# Tuning a nanobody against a hydrogenase maturation protease

The surface this nanobody covers belongs to a hydrogenase maturation protease from Pseudomonadota. It takes in one face of a helix near the end of the chain, the short tail beyond it, and a neighboring strand with the loop that leads into it. Small hydrophobic side chains sit there among acidic ones and exposed backbone.

Target sequence: MDTAIICVGNALIPGDDLGHRVYEFLAGQAIPGGVVVIDGGLKGIDLLPLVEGRKRVVFVDAVAGFGPPGEVVILDRETAASGAGPYDHGAGLPYLLRLLPFVCETPVPECLVVGAEGPAHPSVVRATATASLEVAIHGCS

Starting nanobody: QLQLVESGGGLVQAGGSMRLSCAASRNVFSYIMGWHRQAPGKQRELVAKIFVRSTDYADSVKGRFTISRDNTKNTVYLQMNSLKVEDTAVYYCAAQALATKETYWGQGTQVTVSS

Folding the sequences together gives this model.
Amino acid sequence: MDTAIICVGNALIPGDDLGHRVYEFLAGQAIPGGVVVIDGGLKGIDLLPLVEGRKRVVFVDAVAGFGPPGEVVILDRETAASGAGPYDHGAGLPYLLRLLPFVCETPVPECLVVGAEGPAHPSVVRATATASLEVAIHGCS
Amino acid sequence: QLQLVESGGGLVQAGGSMRLSCAASRNVFSYIMGWHRQAPGKQRELVAKIFVRSTDYADSVKGRFTISRDNTKNTVYLQMNSLKVEDTAVYYCAAQALATKETYWGQGTQVTVSS
Repeated sequence: MDTAIICVGNALIPGDDLGHRVYEFLAGQAIPGGVVVIDGGLKGIDLLPLVEGRKRVVFVDAVAGFGPPGEVVILDRETAASGAGPYDHGAGLPYLLRLLPFVCETPVPECLVVGAEGPAHPSVVRATATASLEVAIHGCS
Repeated sequence: QLQLVESGGGLVQAGGSMRLSCAASRNVFSYIMGWHRQAPGKQRELVAKIFVRSTDYADSVKGRFTISRDNTKNTVYLQMNSLKVEDTAVYYCAAQALATKETYWGQGTQVTVSS
């Protein structure tokens, strides 16, 4: 499939479980053709085989410092790569995003990060899932 | 917290064109951005909205108005073509947060279409 939504984060840590909760929410939804939803968990660099060769990848992750807590943000690869997640210590999503231009054998996919800061309340989970699907279908540009 | 400032309004003859701008004080890409208008003696009505790349328009403006955005400038535009006297109103920019549904409003800009 040309487009993937890859949900990441630690399901066992409050404040880092947004990606997992969005994965669970999307697992109960009808997903448009050409889009796959993946539980990326804590794979880090092991996500590369799931990313390479696609046209678009939407990562879903807890973020910090990009907007008010509880509000969904949509980040391009460069912005997301410059930051650190709440629980990212250099082996997480920003690190993968920085590596992609150097390790992909195919053109780097359009990569976006959709997330929120703070607790993964149901309204935040639903809003994050909605934005992720919209970006997956239409892109950012 | 989030401030929206409209500009570009003024006087224009019927059949003319005008572009409104709405500058946001911070990144609004994840917001539902919209233009509303209020004519004298009438209720405020939605004119156009954009979420990411999805757009929707009021029937009265379809084919004449185009909403667009420039994310590098945190700015949303309303291009208004084939203007009619009935388009005369104060135009307001709105931003609705997706999770909380809270709506932020600009102060409005006057558009006057003369015959």

All structures here are computed, so every effect on binding is a prediction and not a measurement. Residues are numbered sequentially along each chain, without an antibody numbering scheme, and every substitution is in the nanobody.

1. What does L98V do in CDR3, where leucine rests against A127 of the target helix? The variant ranks worse than the starting design, so leucine stays. No reliable bound arrangement emerges, but the shorter valine may struggle to reach a helix surface as low as an alanine.

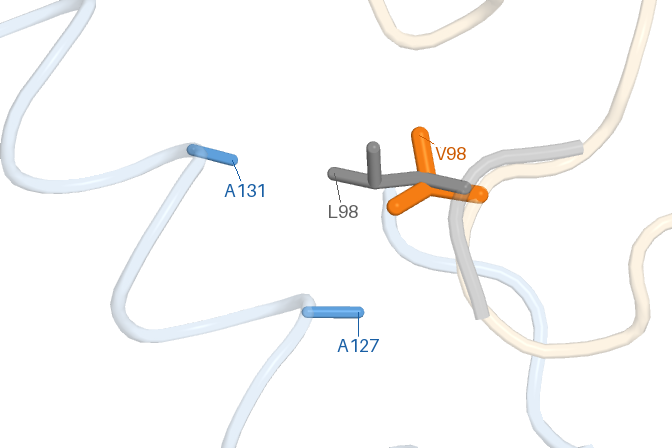
L98V beside target A127 and A131, with the old side chain in gray, the new one in orange and target residues in blue. In every panel, a dashed line is a polar contact in that particular model; the discussion ignores those that don't recur across predictions.

2. How does A97N fare next door, where alanine only grazes E71 in the target loop? It is predicted to weaken binding and is dropped. The model cannot place this variant with confidence. Asparagine could in principle hydrogen bond to a glutamate, but there may be too little room for it here.

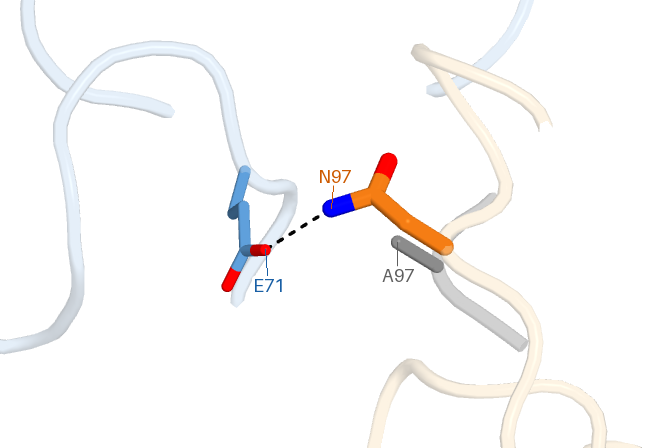
A97N beside target E71.

3. What happens with R53K in CDR2, where arginine lies against target H138 and S141 and hydrogen bonds to their backbones? The modelled interaction gets stronger, making this the best design so far. Lysine keeps the positive charge and makes the same contacts, so the contacts do not explain the gain.

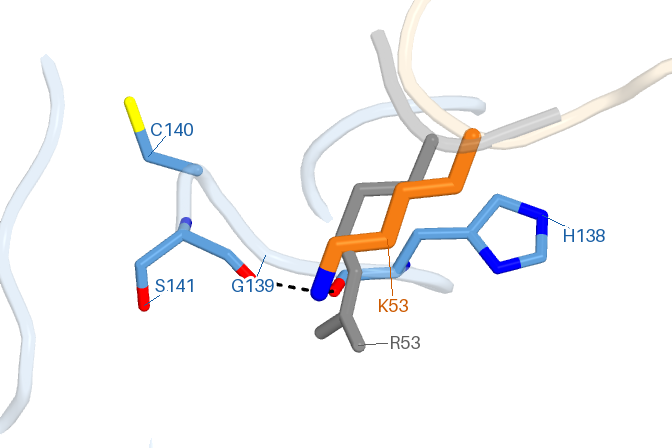
R53K with target H138, G139, C140 and S141.

4. How does the same exchange, R26K, play out in CDR1, where arginine leans on target P68 and forms a salt bridge with E71? This variant comes out behind in the prediction and is set aside. Its placement is uncertain. Since lysine is also positive, charge alone seems not to decide what suits this position.

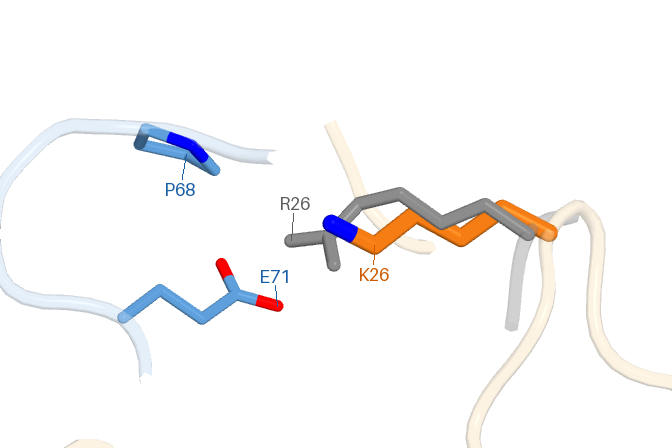
R26K near target P68 and E71.

5. What if L98R puts a long, charged side chain where leucine touches target A127? The variant ranks far worse, with no dependable model of the complex, and leucine remains. A charge is probably costly against this nonpolar spot, and nearby target R126 may repel it.

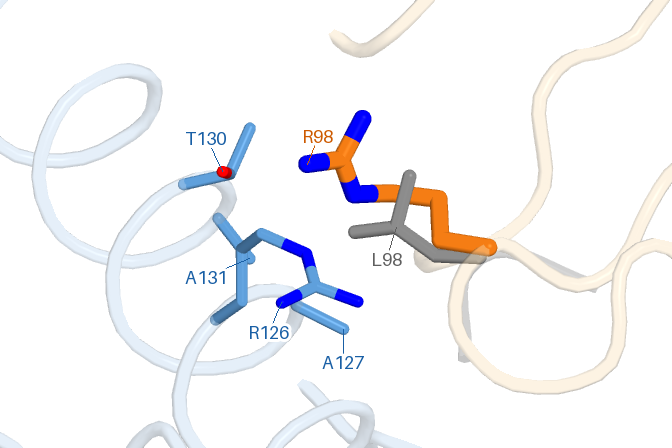
L98R laid onto the earlier design's pose, with target R126, A127, T130 and A131.

6. What comes of R26I, which replaces the arginine contacting target P68 and E71 with a branched hydrophobe? The variant is predicted to bind more tightly and becomes the best design so far. Isoleucine keeps the contact with P68 but gives up the salt bridge, and nanobody Y31 also lets go of E71. Meanwhile, nanobody A99 settles against E71 and gains a backbone hydrogen bond with it, and nanobody F51 reaches target T130. The benefit may come from this wider rearrangement as much as from the isoleucine itself.

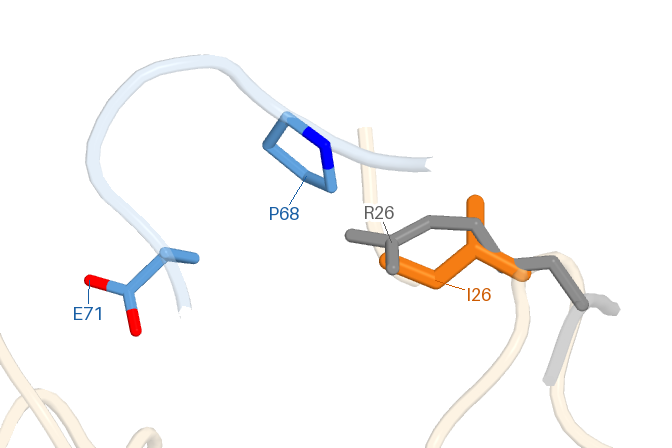
R26I near target P68 and E71.

7. What does the pair S30F/F51Y do? Nanobody S30 touches target V72 and I74 and hydrogen bonds to the V72 backbone, while F51 in CDR2 lies across T130, A131 and E134 of the target helix. The modelled interaction gets much weaker, and neither substitution is kept. With no trustworthy pose, one can only suggest that a ring crowds position 30 or that the added hydroxyl fits poorly against the helix. The two effects cannot be separated.

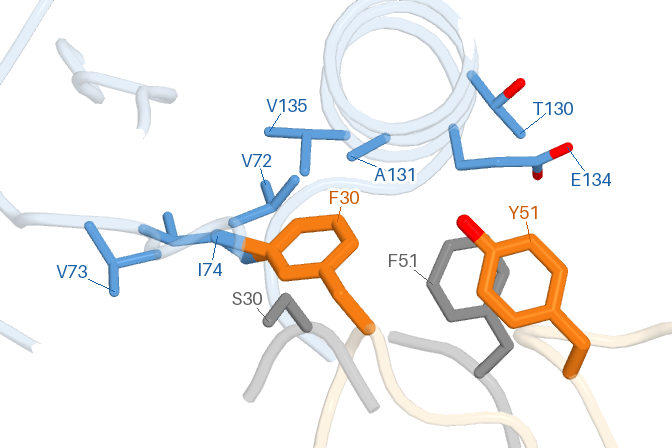
S30F/F51Y with target V72, V73, I74, T130, A131, E134 and V135.

8. How does F51L fare, trading the ring on target T130, A131 and E134 for a smaller hydrophobe? It comes out far behind in the prediction, so phenylalanine stays. The binding mode is unresolved, but the result suggests that hydrophobicity is not enough and that the broad, flat ring matters.

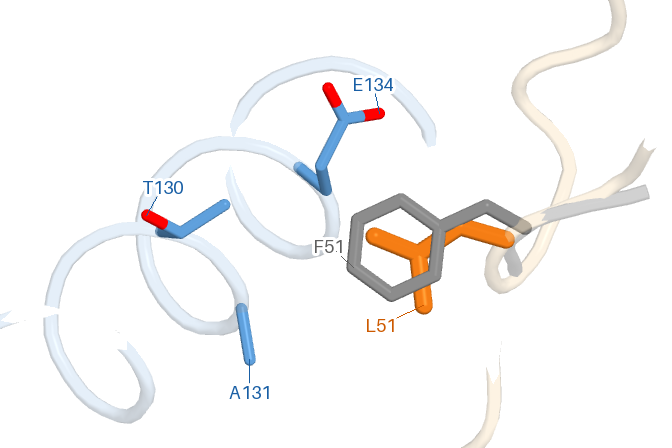
F51L against target T130, A131 and E134.

9. What about F29R in CDR1, where phenylalanine sits on I74 of the target strand? This substitution is predicted to strengthen binding and is carried forward. Arginine still touches I74 and also reaches target C140, hydrogen bonding to its backbone. Nanobody N27 and S30 gain hydrogen bonds to the I74 backbone, as S30 leaves V72 and shifts its packing to V73. Arginine probably suits this spot because its long stem can cover a hydrophobe while its tip finds polar partners.

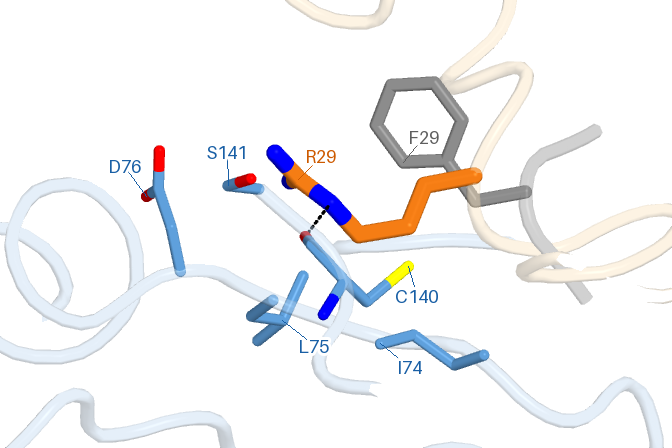
F29R with target I74, L75, D76, C140 and S141.

10. What is the effect of S30G, now that serine touches target V73 and bonds to the I74 backbone? The prediction is essentially unchanged, and the best design so far keeps serine. Glycine only brushes V72 and I74. Nanobody Y31 gains contact with target E71, and L98 with A127 and T130. However, nanobody F51 loses contact with I74, and nanobody R29 and N71 lose hydrogen bonds to the backbone of the target's tail. These changes plausibly cancel out.

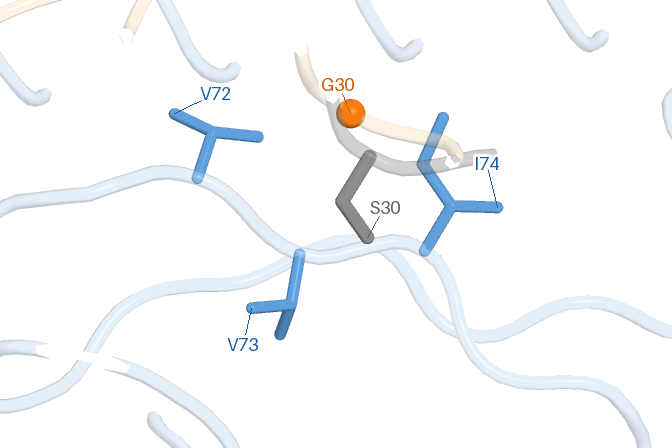
S30G beside target V72, V73 and I74.

11. What happens when I26R/S30G are made together? By now I26 has no stable contact with the target, while S30 still meets V73 and I74. The pair comes out ahead in the prediction, and both substitutions are kept. R26 again rests on target P68 and pairs with E71, while G30 hardly touches the target. Nanobody Y31 gains E71, L98 moves from target V72 to A127 and T130, and F51 loses I74. Because S30G alone makes little difference, arginine appears to supply the gain, perhaps with help from glycine's flexibility. Isoleucine ranks above arginine in variant 6, so the preference at position 26 seems to depend on the rest of the loop.

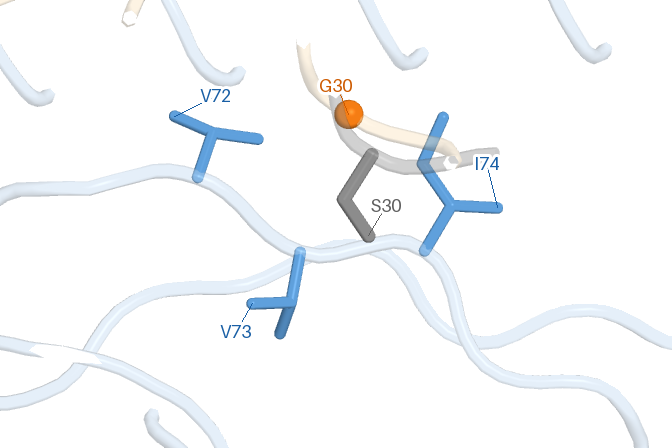
The S30G substitution of the pair, beside target V72, V73 and I74.

12. What does Y31D do in CDR1, where tyrosine both leans on target E71 and hydrogen bonds to it? The variant is predicted to bind much more weakly and is discarded. Aspartate makes no lasting contact, nanobody Y104 loses its own hold on E71, and L98 slips off target T130. The likely cause is the loss of the ring combined with a negative charge placed near a glutamate.

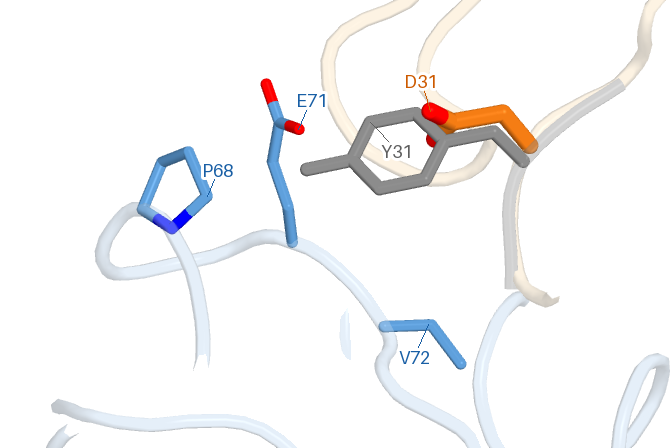
Y31D with target P68, E71 and V72.

13. How does V52Q fare in CDR2, where valine nestles among target E134, V135 and C140? It ranks far worse, and valine is retained. The model finds no convincing way to dock it. A longer, polar side chain probably fits badly where a compact hydrophobe sits between helix and tail.

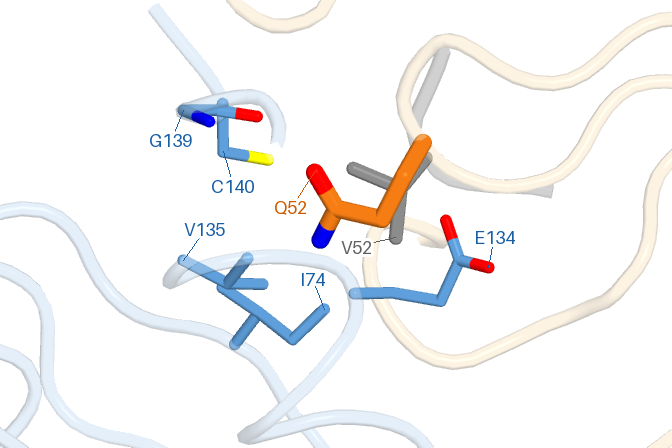
V52Q laid onto the earlier design's pose, with target I74, E134, V135, G139 and C140.

14. What does F51L do with the altered CDR1, now that the ring covers target A131 and E134? The modelled interaction gets weaker, and phenylalanine stays again. Leucine keeps E134 but loses A131, and nanobody L98 loses target T130. This supports the idea that the ring covers helix surface that leucine cannot.

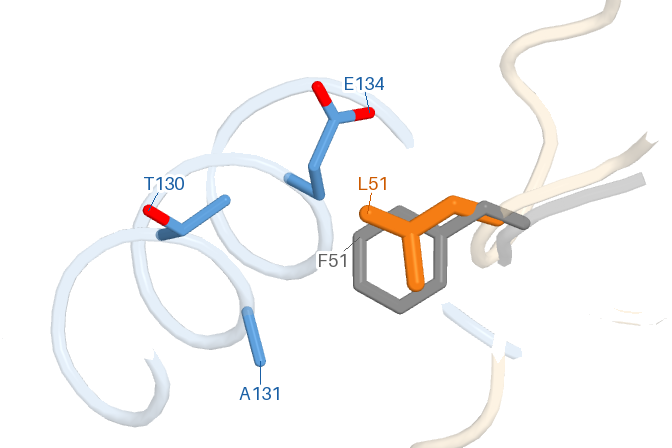
F51L beside target T130, A131 and E134.

15. What comes of A97H, with alanine now lying against target E71? It is predicted to weaken binding greatly and is not kept. The pose is too uncertain to read contacts from, but histidine and asparagine both rank below alanine, which points to limited space.

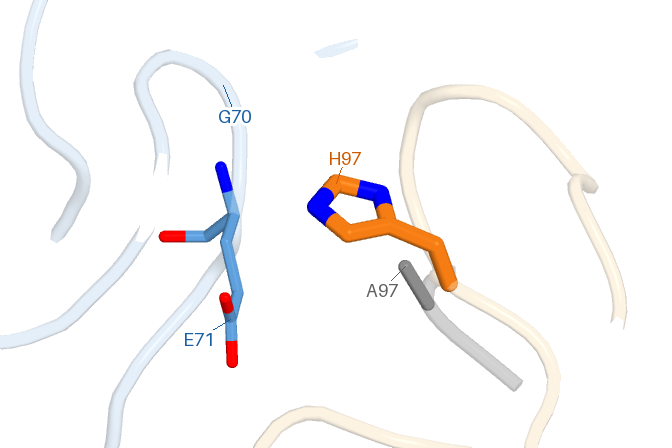
A97H near target G70 and E71.

The best design overall is variant 11, which ranks far better than the start and has a confidently predicted interface. It carries F29R/S30G/R53K, with position 26 back at its starting arginine.

Final nanobody: QLQLVESGGGLVQAGGSMRLSCAASRNVRGYIMGWHRQAPGKQRELVAKIFVKSTDYADSVKGRFTISRDNTKNTVYLQMNSLKVEDTAVYYCAAQALATKETYWGQGTQVTVSS

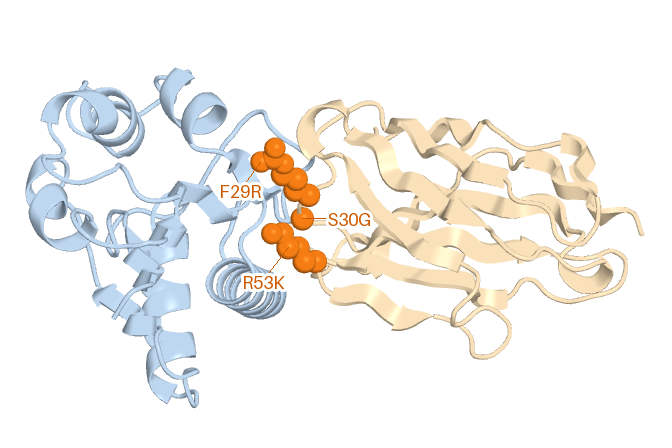
The whole final complex, with the target in pale blue, the nanobody in pale orange and side chains that differ from the start as orange spheres.

Along the target's loop and strand, the predictions favor positive charges and hydrogen bond donors. Target E71 is the hub, forming a salt bridge with nanobody R26 and hydrogen bonds with Y31 and Y104, although the value of R26 depends on its neighbors. In the final model, nanobody R29 lies across target I74 and C140 and forms a salt bridge with D76, while N27 bonds to the I74 backbone.

Along the helix, they favor hydrophobes of particular shapes: phenylalanine at 51 over target A131 and E134, valine at 52 against V135, leucine at 98 over A127 and T130, and the untested alanine at 99 on V124. Polar contacts finish this edge, with nanobody S54 bonding to target E134, K53 to the H138 backbone and framework N71 to the C140 backbone.

The predictions also favor keeping nanobody positions 97 and, less certainly, 30 small. They count against an acid at 31, a long polar side chain at 52, a positive charge at 98, and smaller hydrophobes at 51 or 98.